The target is a bacterial DUF302 domain-containing protein.

Target sequence: MDFDYTTTSSKDFDQAVQAVQDEVVKAGMRVLHIHDVQETLGNKGFKREPFKIIEFCNAKDAYDFLKIDIKIGLCLPCKINVYIKDGPASAEASAGKQTFISAMRPIILPQFFPDADFGERPKEIDQIIQGIVNNAK

Starting binder sequence: SSPAEERAFEDMFSELQAELGERVPRVVELRAQGRTAEAEEVRQAFRAEVREAAEPFDPSLLEMFSELFDAKVRAQDALAAQQ

Predicted structure:
Amino acid sequence: MDFDYTTTSSKDFDQAVQAVQDEVVKAGMRVLHIHDVQETLGNKGFKREPFKIIEFCNAKDAYDFLKIDIKIGLCLPCKINVYIKDGPASAEASAGKQTFISAMRPIILPQFFPDADFGERPKEIDQIIQGIVNNAK
Amino acid sequence: SSPAEERAFEDMFSELQAELGERVPRVVELRAQGRTAEAEEVRQAFRAEVREAAEPFDPSLLEMFSELFDAKVRAQDALAAQQ
């Protein structure tokens, strides 16, 4: 049911991006790519606030999931997004923008692959990802 | 297998995932430009890299990464075709 784990961060955008990368590495995983969505859209003439997609993997998990069903690879690698957005409805112009950290929760995978046996691994990865987000915010 | 062998496998696998992530958008871009021969060269270069890197560990990874590559190209081609 819960698609995402999303929270605000007390850090500015660049600090949050760095913190997520650091926490991914501390969790024993590898950062593969960071996509600068603001830059990509800007090159096409579209304006938006800062947005980065941080792709990372645990190789063993990726290998195991791909052996279950290759279509799971459409959701891989794992991603944590960092972006700027207007905060909760507030009259505070000086606090109008907030840093958000957001991750898709792996516990949703079994509902899309009902014949697959994931065991407990989606829940374990979910806990790891929430730990990364909580430590980075 | 030993811890050192596990780390080597994980490094190899992660590198191939990273290479896939770089090459899929390139193939999609080339195909959108009608440069299909160049797109096929990129695809075959990726397959050769997988074959070489995976051979000491698990040769079946060639077909796994090939299927994944093609699936991601198809998904991104569908988006490009809507432009």

Every structure and binding effect described here is a computational prediction rather than a measurement.

## Mutant 1: E22N and K72I

With E22N and K72I, predicted binding is weaker than in the parent, the best design so far and here the starting sequence. In the parent, binder E22 in helix 1 rests against target H33, while binder K72 in helix 3 hydrogen-bonds to the backbone of target G73 and L76. An isoleucine side chain cannot donate these bonds, which may explain the loss. However, the mutant has no reliable pose, and the two effects cannot be separated.

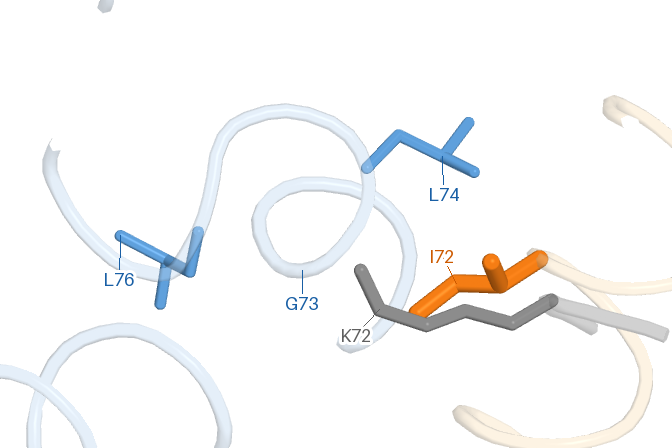
K72I beside target G73, L74 and L76, with the old side chain in gray, the new one in orange and target residues in blue. In every panel, a dashed line is a polar contact in that particular model; some don't hold up in repeat predictions, and the text doesn't count them.

## Mutant 2: E22Q

Carrying E22Q, the binder is essentially unchanged in predicted binding, and the parent is retained. Glutamine fails to hold the glutamate's contact with target H33, and binder A18 loses its backbone hydrogen bond to that histidine. Binder D11 meanwhile gains a salt bridge to target R30. These changes may offset one another, or each may matter little.

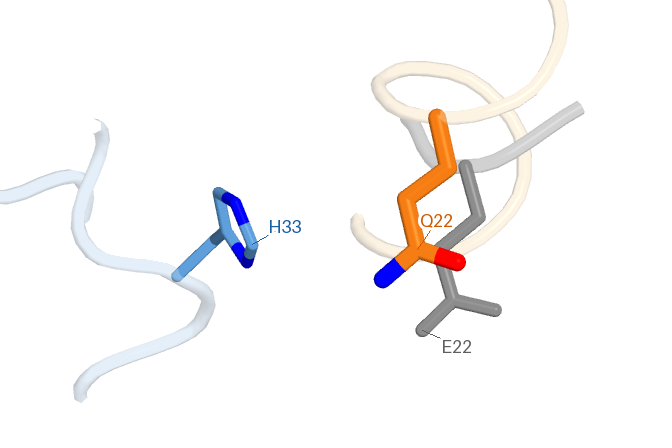
E22Q beside target H33.

## Mutant 3: M64W

When M64W is introduced into the parent, predicted binding declines sharply. Binder M64, in helix 3, lies against Y63, L66 and K67 of a target helix, whereas the tryptophan mutant cannot be placed with confidence. Methionine is slender and flexible, and a rigid indole ring probably does not fit the same space.

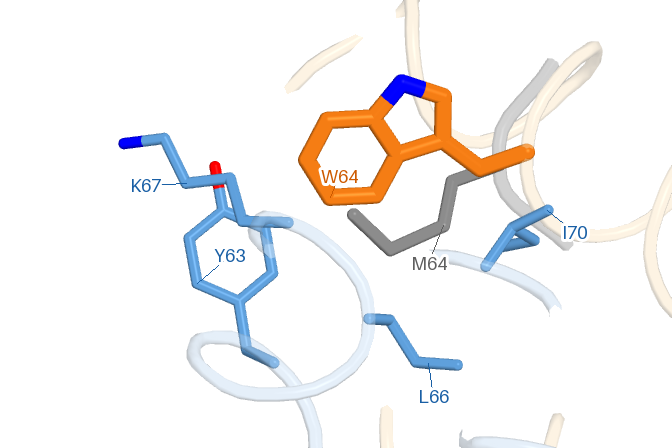
M64W among target Y63, L66, K67 and I70.

## Mutant 4: F9I and M64R

In comparison to the parent, the binder carrying F9I and M64R shows a large loss of predicted affinity. Binder F9, in helix 1, and M64 both touch target Y63 in the parent, but no dependable pose emerges for the mutant. Isoleucine removes an aromatic partner for that tyrosine, and arginine would bring positive charge to a largely nonpolar patch beside target K67. Either could be responsible.

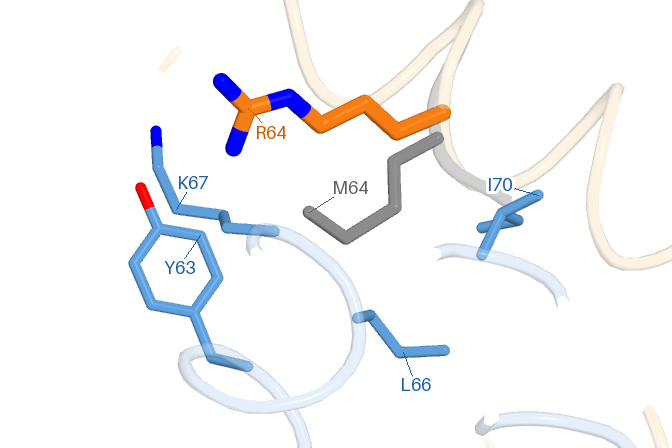
M64R, overlaid on the parent's pose, with target Y63, L66, K67 and I70.

## Mutant 5: A71L

For A71L, the prediction is greatly improved binding, and this mutant becomes the parent. Binder A71, in helix 3, only grazes target L74, while leucine packs against it. The longer side chain probably fills a gap and buries hydrophobic surface on both partners, and leucine is also well suited to a helix.

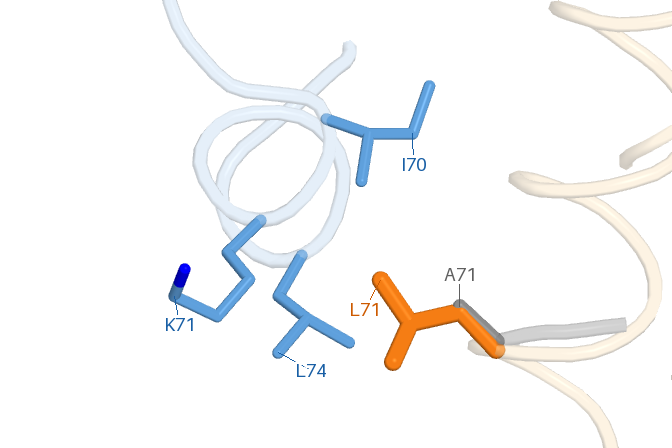
A71L facing target I70, K71 and L74.

## Mutant 6: F13I

Set against the new parent, F13I gives weaker predicted binding. The ring of binder F13, in helix 1, spans target A59, A62 and Y63, of which isoleucine reaches only A59. Binder Q17 also loses contact with target L32. Hydrophobicity alone appears insufficient here, since a shorter, branched side chain covers less of the target helix.

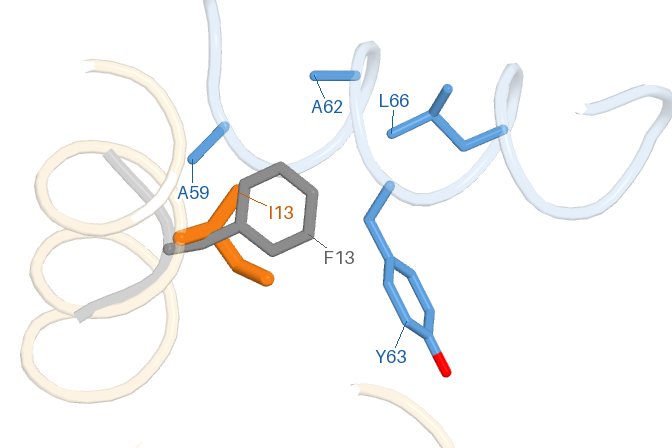
F13I against target A59, A62, Y63 and L66.

## Mutant 7: L71Y

Carrying L71Y, the binder is severely impaired in modelled binding relative to the parent. Tyrosine keeps the leucine's contact with target L74 and adds one with target K71, so the contacts alone do not explain the decline. Its flat ring and polar hydroxyl may suit this surface less well than a compact aliphatic group.

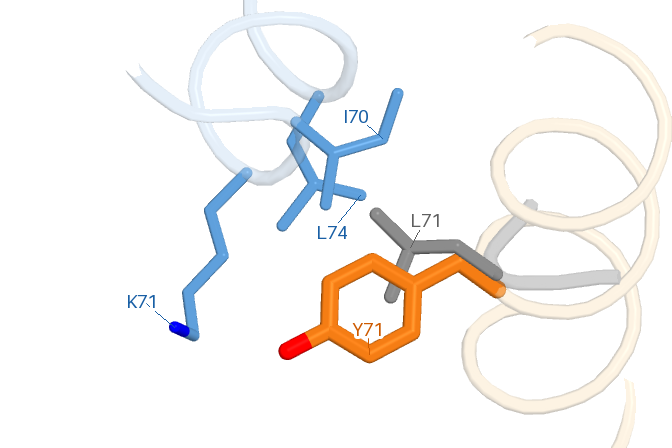
L71Y facing target I70, K71 and L74.

## Mutant 8: E10D and E22L

When E10D and E22L are introduced into helix 1 of the parent, computed binding improves, and both are carried forward. Binder D10 touches target A59 as the glutamate did, while binder L22 makes no persistent contact in this model, where E22 met target H33. Binder D11 gains a salt bridge to target R30. That bridge or the removal of charge at position 22 may help, but neither mutation can be credited alone.

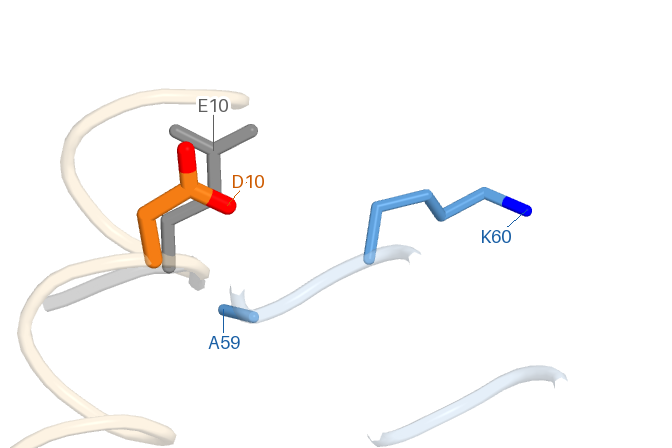
E10D beside target A59 and K60.

## Mutant 9: S14Y

Compared with this parent, the binder carrying S14Y shows a loss of predicted affinity. Binder S14, in helix 1, sits against target R30. Tyrosine additionally reaches target C57, N58 and A59 and hydrogen-bonds to the backbone of C57 and A59. However, target R30 loses its backbone hydrogen bond from binder D11 and its salt bridge with binder E15, and binder Q17 leaves target C57. The large ring seems to displace interactions worth more than those it adds.

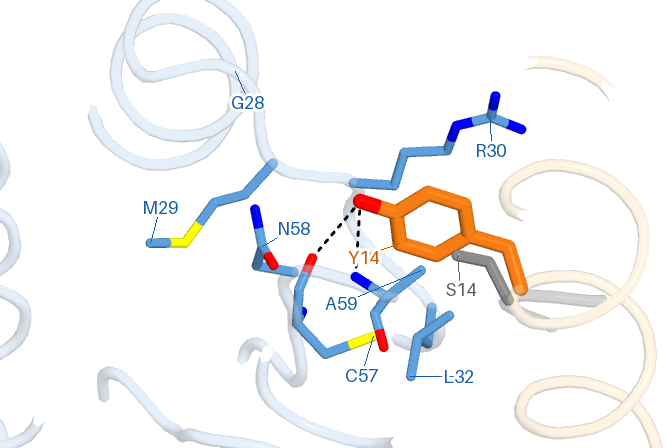
S14Y near target R30, L32, C57, N58 and A59.

## Mutant 10: S14I and M64L

For S14I with M64L, the prediction is much weaker binding than in the parent. Binder I14 adds contacts with target C57 and A59, but the D11 backbone bond and E15 salt bridge to target R30 again disappear. Binder L64 retains only target L66, giving up Y63 and K67, and binder L68 loses target I70. Crowding in helix 1 and reduced reach in helix 3 may both contribute.

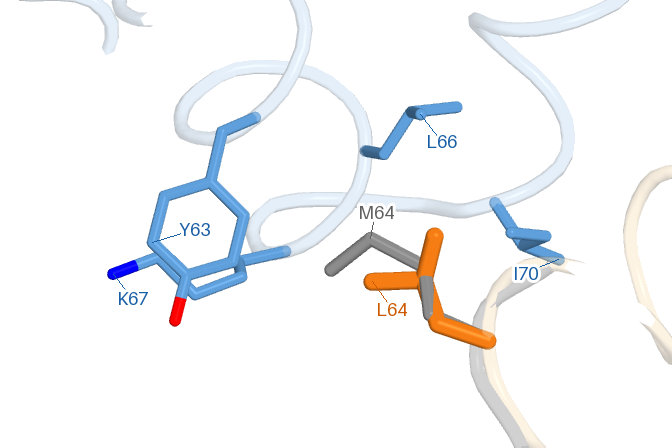
M64L among target Y63, L66, K67 and I70.

## Mutant 11: Q17M

Against the parent, Q17M gives stronger predicted binding, and it is carried forward. Binder Q17, in helix 1, packs against target strand residues L32 and C57. Methionine only brushes these and target L76, and the salt bridge from binder D11 to target R30 is lost, so the contacts do not account for the gain. One possibility is that methionine sheds its surrounding water more easily than a polar amide does in this hydrophobic setting.

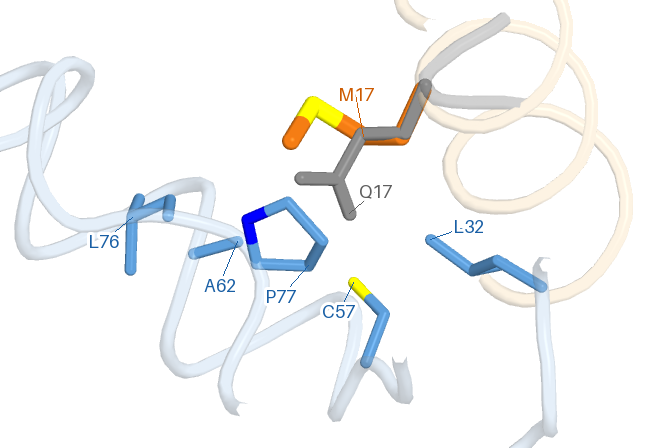
Q17M near target L32, C57, A62, L76 and P77.

## Mutant 12: L68I and L71T

Carrying L68I and L71T, the binder is strongly impaired in predicted binding. Binder I68 keeps target L66 and I70 but loses G73. Binder L71 touches target I70, K71 and L74 in this parent, whereas threonine reaches only L74. Binder M17 settles against target L76, apparently without compensating. Both new residues are β-branched and less favorable in a helix than leucine, so helix 3 may suffer in stability as well as coverage.

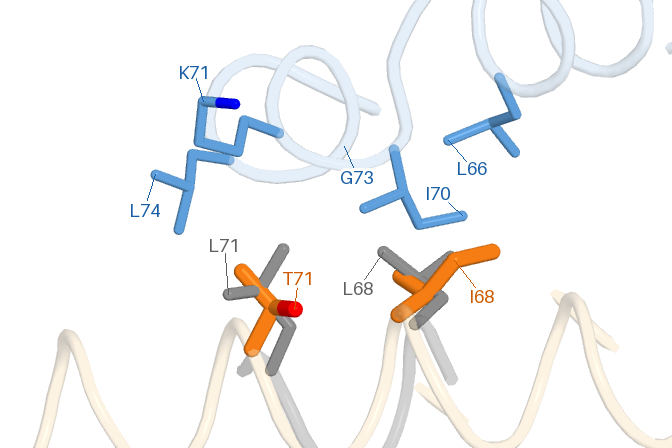
L68I and L71T with target L66, I70, K71, G73 and L74.

## Mutant 13: D10L and K72R

When D10L and K72R are introduced into the parent, modelled binding declines steeply. Binder L10 adds target K60 to the existing A59 contact, and binder R72 preserves the hydrogen bonds to the backbone of target G73 and L76. Elsewhere, binder D11 loses its backbone bond to target R30, and binder L71 loses target I70. Removing an acid near target K60 may be costly, or the bulkier arginine may shift helix 3, but this pair cannot distinguish the two.

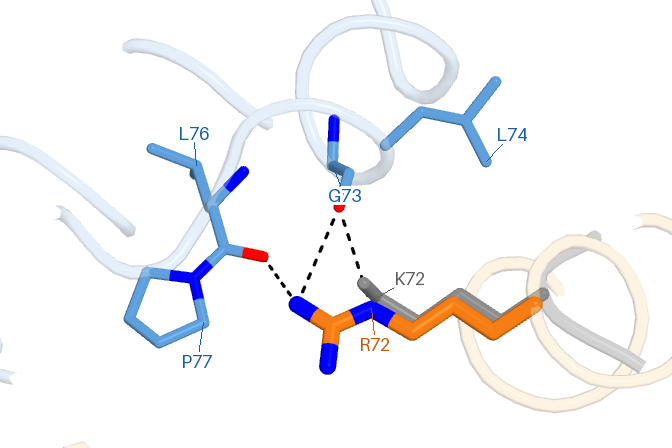
K72R beside target G73, L74, L76 and P77.

## Mutant 14: A75Y

In comparison to the parent, the binder carrying A75Y shows no appreciable change in predicted affinity, and the mutation is not kept. Binder A75, in helix 3, scarcely reaches target L74, while tyrosine lies against it. The added contact may be worth little because binder L71 already engages the same residue.

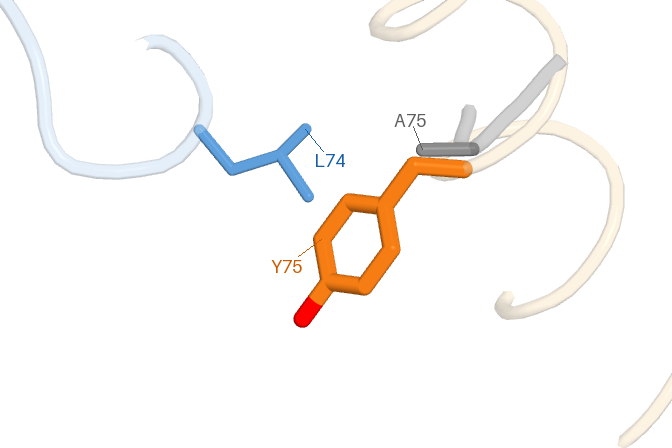
A75Y beside target L74.

## Mutant 15: F13L and L22Q

For F13L with L22Q, the prediction is greatly weakened binding relative to the parent. Binder L13 holds target A59 and Y63 but loses A62. Binder L22 rests on target H33 in this parent, and glutamine only skims it. The backbone hydrogen bonds from binder D11 and A18 to target R30 and H33, respectively, also vanish. Given the F13I result, losing the ring is a plausible cause, though L22Q may share responsibility.

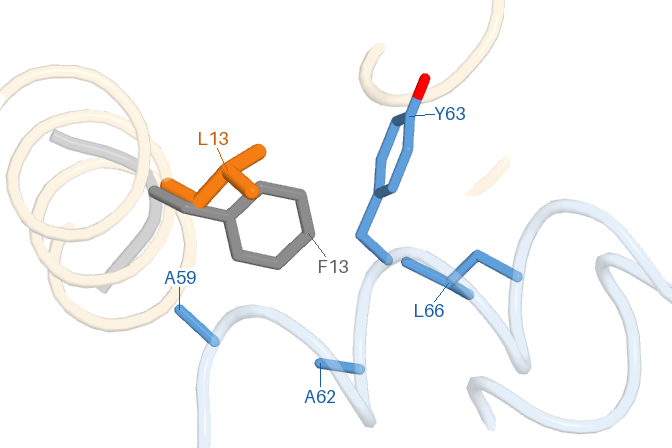
F13L against target A59, A62, Y63 and L66.

## Mutant 16: F13Y and L68I

With F13Y and L68I, predicted binding is far weaker than in the parent. There, binder F13 covers target A59, A62 and Y63, and binder L68 covers target L66, I70 and G73. The mutant yields no trustworthy pose for comparison. Tyrosine may force a hydroxyl into a nonpolar site, and L68I also occurs in mutant 12, but neither mutation is tested alone.

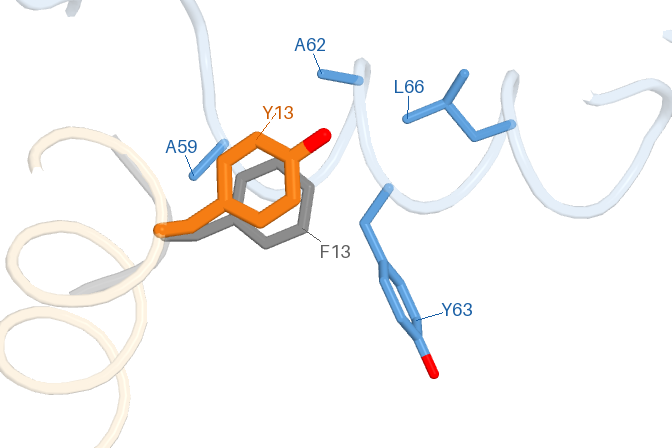
F13Y against target A59, A62, Y63 and L66.

## The resulting design and its interface

The best design overall is mutant 11, which carries E10D, Q17M, E22L and A71L. It is predicted to bind far better than the starting binder, with a confidently modelled interface.

Final binder sequence: SSPAEERAFDDMFSELMAELGLRVPRVVELRAQGRTAEAEEVRQAFRAEVREAAEPFDPSLLEMFSELFDLKVRAQDALAAQQ

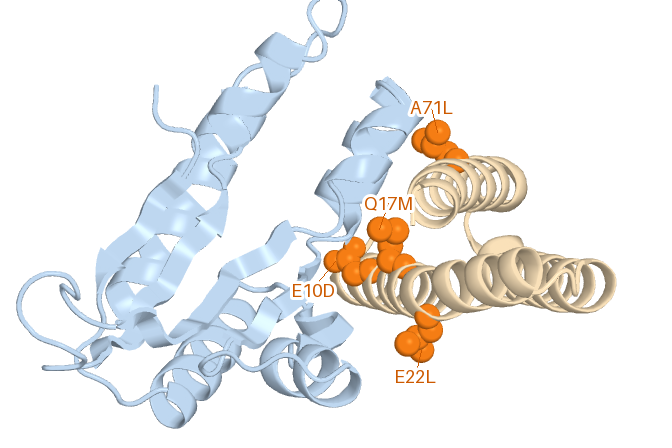
The whole final complex, with the target in pale blue, the binder in pale orange and side chains that differ from the start as orange spheres.

The predictions favor a binder that lays closely fitted hydrophobic side chains along the target's helical surface from A59 to L74. On the binder, this means phenylalanine at 13, flexible methionine at 64 and leucine at 71, which fares far better than alanine or tyrosine. Binder F9 and L68 also appear worth keeping, although that evidence comes only from double mutants. Near the target's strands, methionine is preferred to glutamine at binder position 17, while D10 and L22 are supported only as a pair.

Around this core, the favored designs keep a small serine at binder position 14, apparently leaving room for binder D11 and E15 to engage target R30, and a lysine at 72 that bonds to the backbone of target G73 and L76. The predictions disfavor bulky residues at binder positions 14 and 64, loss of the ring at 13, and β-branched replacement of both leucines at 68 and 71. They offer little reward for tyrosine at 75, and generally appear to favor a good fit over additional contacts.